A nanobody against a DUF1987 domain-containing protein

The target was a DUF1987 domain-containing protein from a Bacteroidota bacterium, possibly a single domain of it: MENLIIASTLKSPGVNFNTNGDLLISGKSIPEDSNNYYKPLFVWLEEFRKTSPPAVNLTLKLEYMNTSSVRIILKFLQNLVAMSKENVKLKITWVYDFDDDDICEQGEIIQESIKYPIEMVEHRA

The starting binder was this nanobody: EVQLVESGGGLVQAGGSLRLSCVASGITISNYHMAWYRQPPGNERDWVATIGKVRTSYADSVKGRFTVSRDNAKNTLYLQMNSLEPEDTATYYCWDNLRRIWGQGTLVTVSS

Here is the predicted structure of the unmutated complex.
């Protein structure tokens, strides 16, 4: 299987999923069809899970998310948490700017919902 | 050396109360993104409560019974646990996000 690389746009995040287990989603997530945009990420993750990876490190650096993106990202993270129960070491990192309480709060809400520790990282210029 | 040390665990009857402490040493405890987790015997580690930057939040199973708080003067994070149930039996861990460290845990056993 190959890495998943998607360039960011003004309305959709960039994706850099490496077969070594280092995964990155970054930018703004306001796609008009969030299900269609994120579908390749779910397809990639299912194939990656079959390789029995020892670890997954996901970093989310989102500047903004619409409501449908929040729901889909939550589902993606729930799949990762399920993988962690299959002997996969999982780390999830949520990056937010120090003055962006909305993104910070969204990370806090997501952590509450998945009931799995998320490393909250405050970015300062 | 930077450490988190939990204490206050023990054996308590159902309906009782305990207060857990998590003392930071070697540094000042973080102002936010501090959390309590618990690991029931033979099970995975479950989230209990978080003091976030914007929110203080609790797992549904502990809402109204548990309270997380801080005492900056004592460099300590607390978990006040009231109306304890046998299902609360677990090793309780604190987690400091800024330091990315876990405590070693303190055992709470709730007998019926």
């Amino acid at each position: 299987m190959e890495n998943l690389i998607i360039a960011s746009t003004l309305k959709s995040p960039g994706v850099n999923f490496n077969t070594n287990g280092d995964l990155l989603i970054s930018g703004k997530s306001i796609p008009e069809d969030s299900n269609n945009y994120y579908k390749p990420l779910f397809v990639w993750l299912e194939e990656f899970r079959k390789t029995s990876p020892p670890a997954v490190n996901l970093t989310l650096k989102l500047e903004y998310m619409n409501t449908s993106s929040v729901r889909i990202i939550l589902k993606f993270l729930q799949n990762l948490v399920a993988m962690s129960k299959e002997n996969v070491k999982l780390k999830i990192t949520w990056v937010y700017d120090f003055d962006d309480d909305d993104i910070c709060e969204q990370g806090e809400i997501i952590q509450e919902s998945i009931k799995y520790p998320i490393e909250m990282v405050e970015h300062r210029a | 050396e930077v450490q988190l040390v939990e204490s206050g665990g023990g054996l308590v009857q159902a309906g009782g109360s305990l207060r857990l402490s998590c003392v930071a040493s070697g540094i000042t405890i973080s102002n936010y993104h501090m959390a309590w987790y618990r690991q029931p015997p033979g099970n995975e580690r479950d989230w209990v409560a978080t003091i976030g930057k914007v929110r203080t939040s609790y797992a549904d199973s502990v809402k109204g019974r548990f309270t997380v708080s801080r005492d900056n003067a004592k460099n300590t994070l607390y978990l006040q646990m009231n109306s304890l149930e046998p299902e609360d039996t677990a090793t309780y861990y604190c987690w400091d996000n800024l330091r990315r460290i876990w405590g070693q845990g303190t055992l709470v056993t709730v007998s019926s």

Residues are numbered sequentially along each chain, without an antibody numbering scheme. The site on the target included an acidic helical stretch from Asp101 to Glu112, a loop from Lys115 to Ile118, and strand residues such as Tyr96, Glu119, Met120 and Glu122. The nanobody's CDR2 lay along the helix, CDR1 and CDR3 reached the strands, and framework aromatics met the loop. All structures and changes in binding described here were computed from modelled interfaces, and none was measured.

Each candidate was built on the working design, the best so far, and compared with it. Edited residues always belong to the nanobody, and the partners they touch belong to the target.

1. The first candidate changed Tyr32 to Arg, Gly52 to Leu and Tyr58 to Leu. Tyr32 had hydrogen-bonded to Glu122, Gly52 had grazed Glu108, and Tyr58 had no lasting partner. Predicted affinity decreased sharply, and the starting design was kept. The complex could not be modelled reliably. Leucine may have been too large for a glycine's place beside the helix, but any of the edits could have contributed.

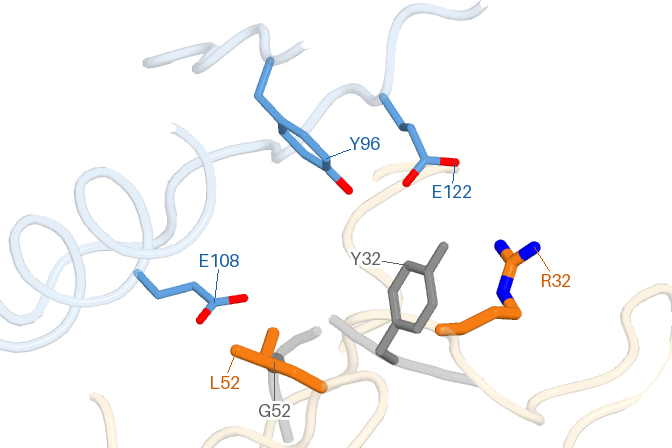
Gly52 to Leu and Tyr32 to Arg, laid onto the earlier pose near Tyr96, Glu108 and Glu122, with old side chains gray, new ones orange and target residues blue. Throughout, dashed lines are the polar contacts of just the one model drawn; the text counts only contacts that most of the models share.

2. Next came Arg55 to Ile and Thr56 to Asn, both in CDR2. Arg55 had formed salt bridges with Glu105 and Glu112 and lain against Glu108 and Ile109, while Thr56 had no regular contact. The pair was expected to enhance affinity greatly, and this became the working design. Ile55 kept the backbone hydrogen bond to Glu108 and packed against Glu108, Ile109 and Glu112, whereas Asn56 only brushed Glu112. The binder's His33 also gained a hydrogen bond to Glu108, though some contacts elsewhere were lost. The edits were not separated, but a compact hydrophobic group beside Ile109 may have been worth more than exposed salt bridges, which compete with water.

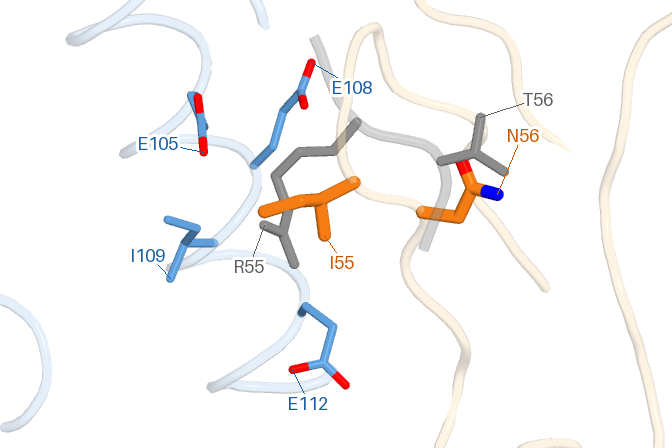
Arg55 to Ile and Thr56 to Asn, with the target's Glu105, Glu108, Ile109 and Glu112.

3. This candidate combined Lys53 to Arg, Val54 to Phe and Ile55 to Arg. All three old residues had bonded to Glu108 through their backbones. Lys53 had also touched Cys104 and paired with Glu122, and Ile55 had rested on Glu108, Ile109 and Glu112. Predicted affinity was essentially unchanged, so the working design stayed. Arg53 paired with Asp101, Phe54 spread over the helix, and Arg55 recovered its salt bridges, while the binder's Lys63 lost one to Glu112. Gains and losses may have cancelled.

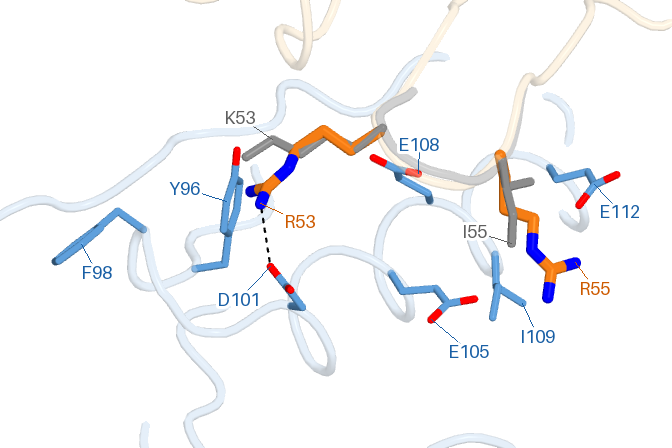
Lys53 to Arg and Ile55 to Arg, with target residues including Asp101, Glu105, Glu108, Ile109 and Glu112.

4. In CDR1, His33 was changed to Tyr. The histidine had sat against Tyr96, Glu108 and Met120, with a hydrogen bond to Glu108. The edit was expected to reduce affinity and was dropped. Tyr33 kept those contacts and added Cys104, but the binder's Lys53 lost its salt bridge to Glu122. The larger ring may have disturbed its neighbour in this setting.

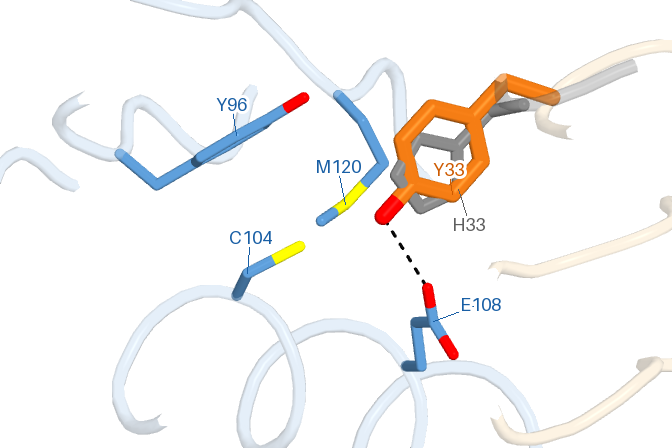
His33 to Tyr among the target's Tyr96, Cys104, Glu108 and Met120.

5. Here Gly52 went to Ser and Ser57 to Thr. Gly52 had just reached Glu108, while Ser57 had nestled against Gln111 and Glu112 and hydrogen-bonded to the Glu112 backbone. A large decrease in predicted affinity followed, and neither edit was kept. No trustworthy binding arrangement emerged. Both edits added very little bulk, which suggested that at least one of these positions had no room to spare.

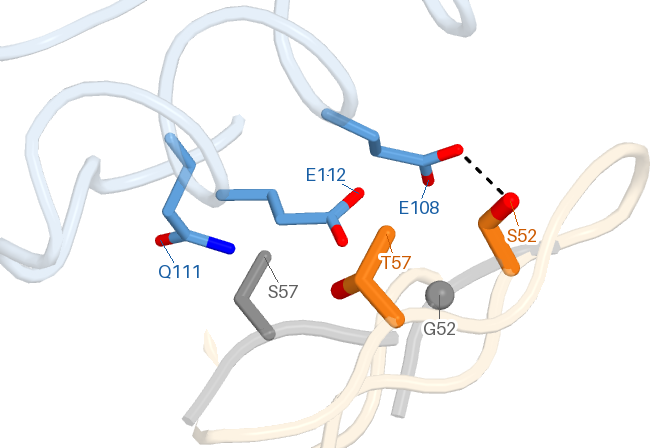
Ser57 to Thr and Gly52 to Ser beside the target's Glu108, Gln111 and Glu112.

6. Val54 to Phe was then tried alone. The valine's only steady contact had been its backbone hydrogen bond to Glu108. Predicted affinity increased, and Phe54 joined the working design. The backbone bond remained, and the ring lay across Asp101, Cys104, Glu105 and Glu108. Acidic side chains have nonpolar stems, and covering these together with the cysteine probably outweighed the loss of the salt bridge from the binder's Lys53 to Glu122. By implication, the two arginines in candidate 3 had together offset this benefit.

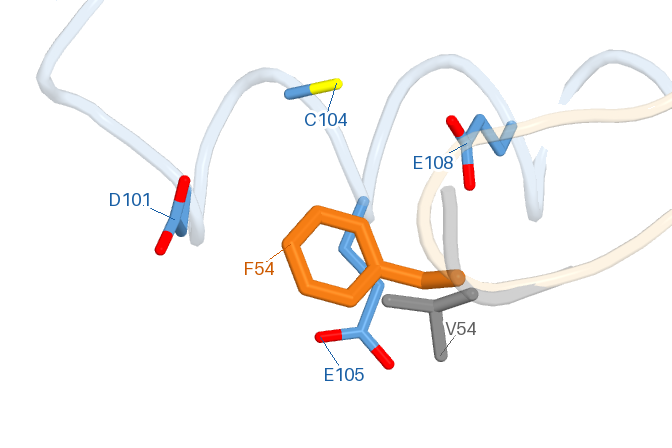
Val54 to Phe with the target's Asp101, Cys104, Glu105 and Glu108.

7. The edits here were Lys53 to Arg and Ser57 to Ile. Lys53 had touched Cys104 and bonded through its backbone to Glu108, and Ser57 had sat against Gln111 and Glu112. This combination was expected to reduce affinity severely and was set aside. The nanobody adopted a different pose, with Arg53 engaging Asp101 and Glu105, and Ile57 against Ile109. Because Arg53 had appeared in candidate 3 without such a shift, the bulky isoleucine was the likelier cause.

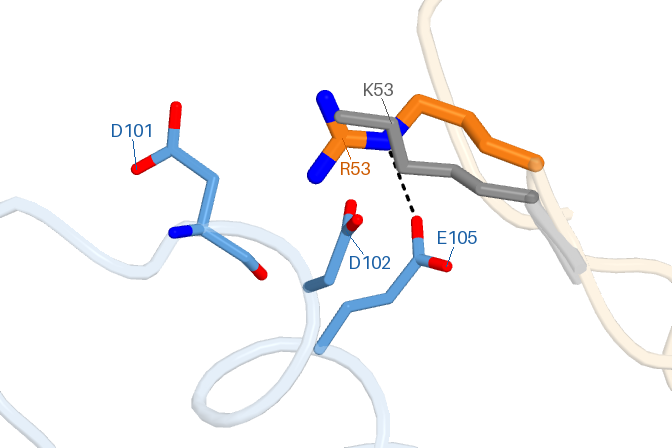
Lys53 to Arg near the target's Asp101, Asp102 and Glu105, with the old binder laid onto the new pose.

8. His33 to Tyr was tried again, now with Phe54 present. The histidine had still been packed against Tyr96, Glu108 and Met120 and hydrogen-bonded to Glu108. Predicted affinity decreased, leaving the working design as it was. Tyr33 held on to Glu108 and Met120 but not Tyr96, and the binder's Lys53 came away from Cys104. As before, the lone substitution seemed to unsettle nearby contacts.

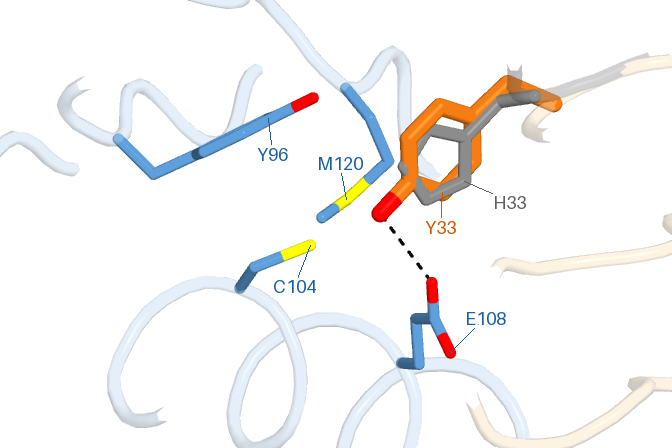
His33 to Tyr, shown with the target's Tyr96, Cys104, Glu108 and Met120.

9. This candidate carried Thr50 to Tyr, Gly52 to Lys and Ser57 to His. Thr50 and Gly52 had lightly touched Gln111 and Glu108 respectively, and Ser57 had bonded to the Glu112 backbone. Together the edits were expected to reduce affinity greatly, and none went forward. The placement of the nanobody became uncertain. Three larger side chains probably crowded the helix, however well lysine's charge might have suited an acidic surface.

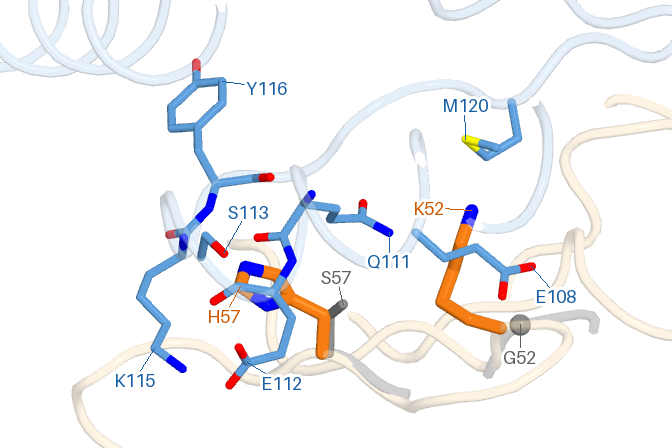
Ser57 to His and Gly52 to Lys, laid onto the earlier pose near target residues including Glu108, Gln111, Glu112 and Lys115.

10. Lys53 to Arg was next paired with Asn97 to Gln in CDR3. Lys53 had contacted Cys104 and Glu108, and Asn97 had hydrogen-bonded to the Met120 backbone. Predicted affinity held about level, and the candidate was not adopted. Arg53 added salt bridges to Asp101 and Glu122, and Gln97 preserved the bond to Met120. The added ion pairs brought no evident net benefit, perhaps because removing water from charged groups is costly.

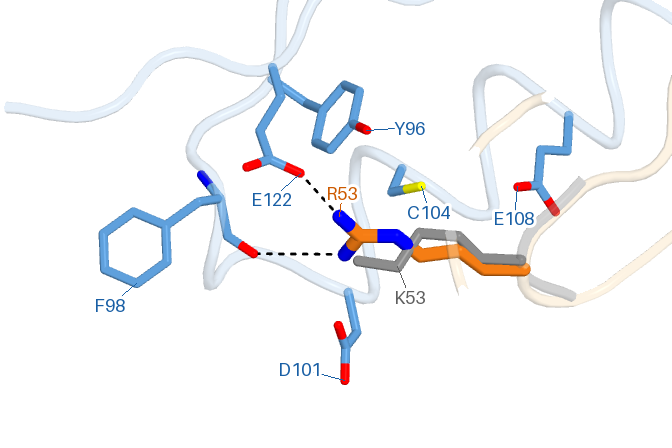
Lys53 to Arg with target residues including Asp101, Cys104, Glu108 and Glu122.

11. Then came Thr50 to Gly, Lys53 to Asp and Ser57 to Leu. Thr50 had skimmed Gln111, Lys53 had met Cys104 and Glu108, and Ser57 had fitted against Gln111 and Glu112. The result was a steep decrease in predicted affinity, and the edits were discarded. There was no dependable model of the complex. Aspartate would have put a negative charge among target carboxylates, and leucine may have overfilled the serine's space, though their effects could not be separated.

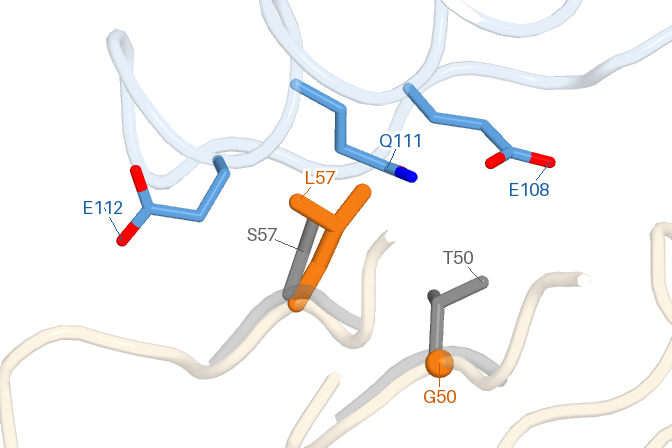
Ser57 to Leu and Thr50 to Gly, laid onto the earlier pose by the target's Glu108, Gln111 and Glu112.

12. This candidate brought together Tyr32 to Glu, His33 to Tyr and Asn97 to Gln. By now Tyr32 had no steady partner, His33 lay against Tyr96, Glu108 and Met120, and Asn97 bonded to the Met120 backbone. The set was expected to enhance affinity, and all three edits entered the working design. Glu32 made no lasting contact, Tyr33 kept the histidine's partners, and Gln97 added packing against Glu119. The binder's Lys53 left Cys104 to bond with Tyr96 and Glu122, and its Ser57 gained a hydrogen bond to Gln111. Tyr33 alone had twice lowered predicted affinity, and Gln97 had shown no gain alongside Arg53. The benefit may therefore have depended on the combination, and the contacts did not reveal what Glu32 contributed.

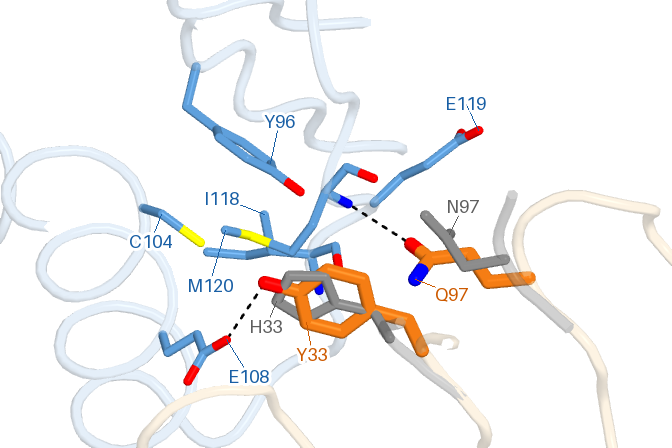
His33 to Tyr and Asn97 to Gln, with target residues including Tyr96, Glu108, Glu119 and Met120.

13. In CDR3, Gln97 was changed to Leu and Arg100 to Tyr. Gln97 had touched Glu119 and bonded to the Met120 backbone, while Arg100 had formed a salt bridge with Glu119, close to the like-charged Lys91. Predicted affinity decreased markedly, so both old residues stayed. Leu97 made only glancing contact with Ile118, Glu119 and Met120, and Tyr100 hydrogen-bonded to Glu119 and packed against it. Leucine's side chain cannot hydrogen-bond and tyrosine has no charge, so losing these polar anchors probably outweighed any relief from Lys91.

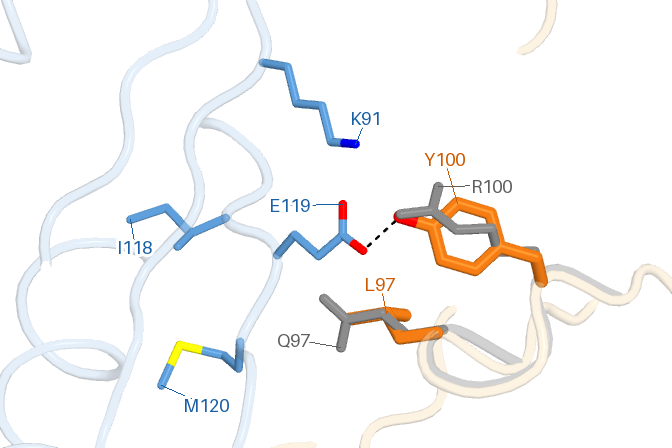
Gln97 to Leu and Arg100 to Tyr beside the target's Lys91, Ile118, Glu119 and Met120.

14. Back in CDR2, the edits were Ile55 to Val, Ser57 to Gly and Tyr58 to Trp. Ile55 had packed against Glu108 and Ile109, Ser57 had hydrogen-bonded to Gln111 and Glu112, and the Tyr58 backbone had bonded to Glu112. These changes were expected to reduce affinity heavily and were not retained. No convincing pose was found. Glycine removed the serine's hydroxyl and valine trimmed the hydrophobic contact, so a smaller side chain may not be safe either, although tryptophan could also have interfered.

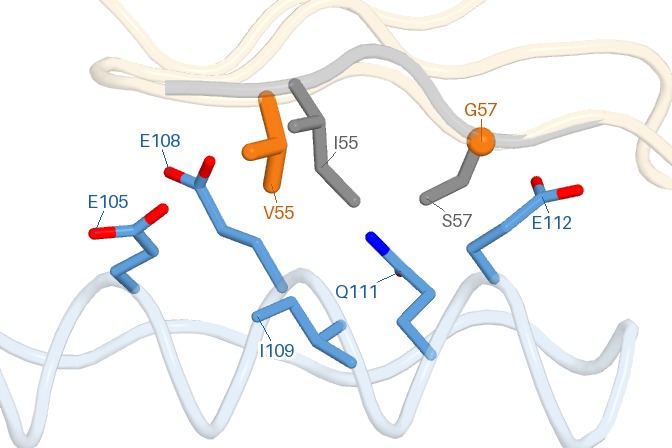
Ile55 to Val and Ser57 to Gly, laid onto the earlier pose along the target's Glu105, Glu108, Ile109, Gln111 and Glu112.

15. Ser57 to Val was made by itself. The serine had been tucked against Gln111 and Glu112, hydrogen-bonding to the former and to the backbone of the latter. Predicted affinity decreased drastically, and the working design stood. This one edit was enough to leave the binding mode unresolved. Valine is branched and lacks a hydroxyl, and taken with the threonine and glycine candidates, the result suggested that the position needed both small size and a hydrogen-bonding group.

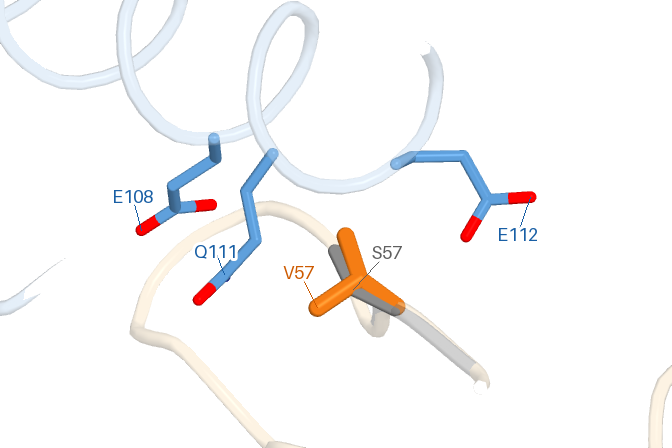
Ser57 to Val, laid onto the earlier pose next to the target's Glu108, Gln111 and Glu112.

16. This candidate joined Ser57 to Ile with Gln97 to Asn. Ser57 had held Gln111 and Glu112, and Gln97 had contacted Glu119 and the Met120 backbone. The pair was expected to reduce affinity by a wide margin and was rejected. Again the nanobody could not be placed with confidence. Asn97 had been accommodated in earlier designs, so isoleucine, branched and nonpolar like valine, was the more probable cause.

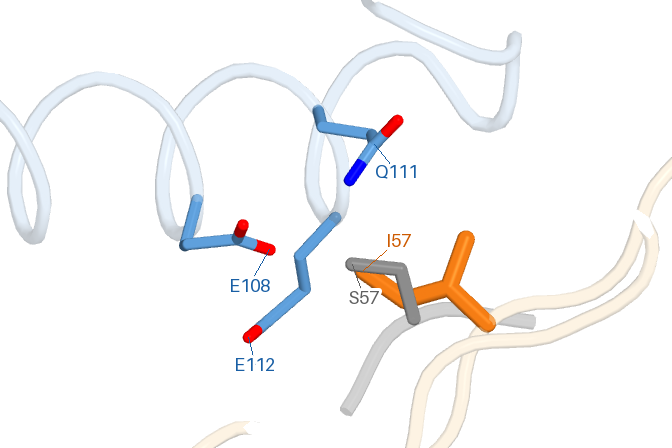
Ser57 to Ile with the target's Glu108, Gln111 and Glu112.

The best design overall was candidate 12, which carried Tyr32 to Glu, His33 to Tyr, Val54 to Phe, Arg55 to Ile, Thr56 to Asn and Asn97 to Gln. Its interface was modelled with confidence, and its predicted affinity was far above that of the starting nanobody.

Its sequence was: EVQLVESGGGLVQAGGSLRLSCVASGITISNEYMAWYRQPPGNERDWVATIGKFINSYADSVKGRFTVSRDNAKNTLYLQMNSLEPEDTATYYCWDQLRRIWGQGTLVTVSS

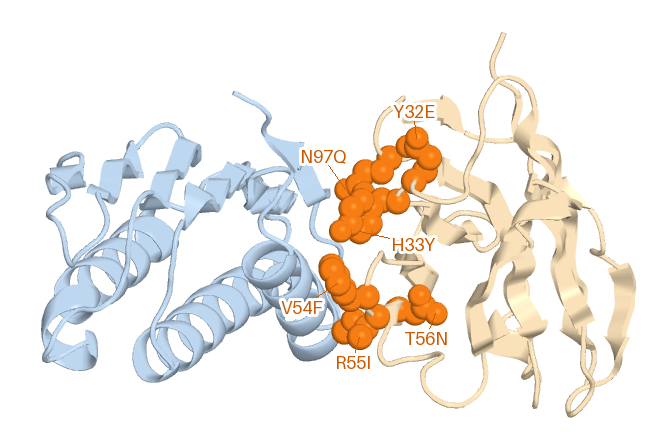
The whole final complex, with the target pale blue, the binder pale orange and side chains that differ from the start as orange spheres.

What the predictions favored against this target was a close fit of CDR2 to the helix, with the backbones of binder residues 53 to 55 bonding to the target's Glu108. Despite the acidic surface, they favored an aromatic ring at 54 over Cys104 and, in company with Asn56, a hydrophobic isoleucine at 55 beside Ile109. Serine was preferred at 57, against Gln111 and Glu112, and every candidate that replaced it fared far worse. The same went for Gly52, although it was never edited alone.

Toward the strands, the favored designs had a positive side chain at 53, an amide at 97 for the Met120 backbone, and Arg100 opposite Glu119. Tyr33, against Tyr96, Glu108 and Met120, was favored only alongside Glu32 and Gln97. The framework's Trp47 covered the target's loop throughout and was never varied. The predictions argued against bulk at 52 or 57, against removing the polar anchors of CDR3 together, and against counting on extra arginine salt bridges to raise affinity.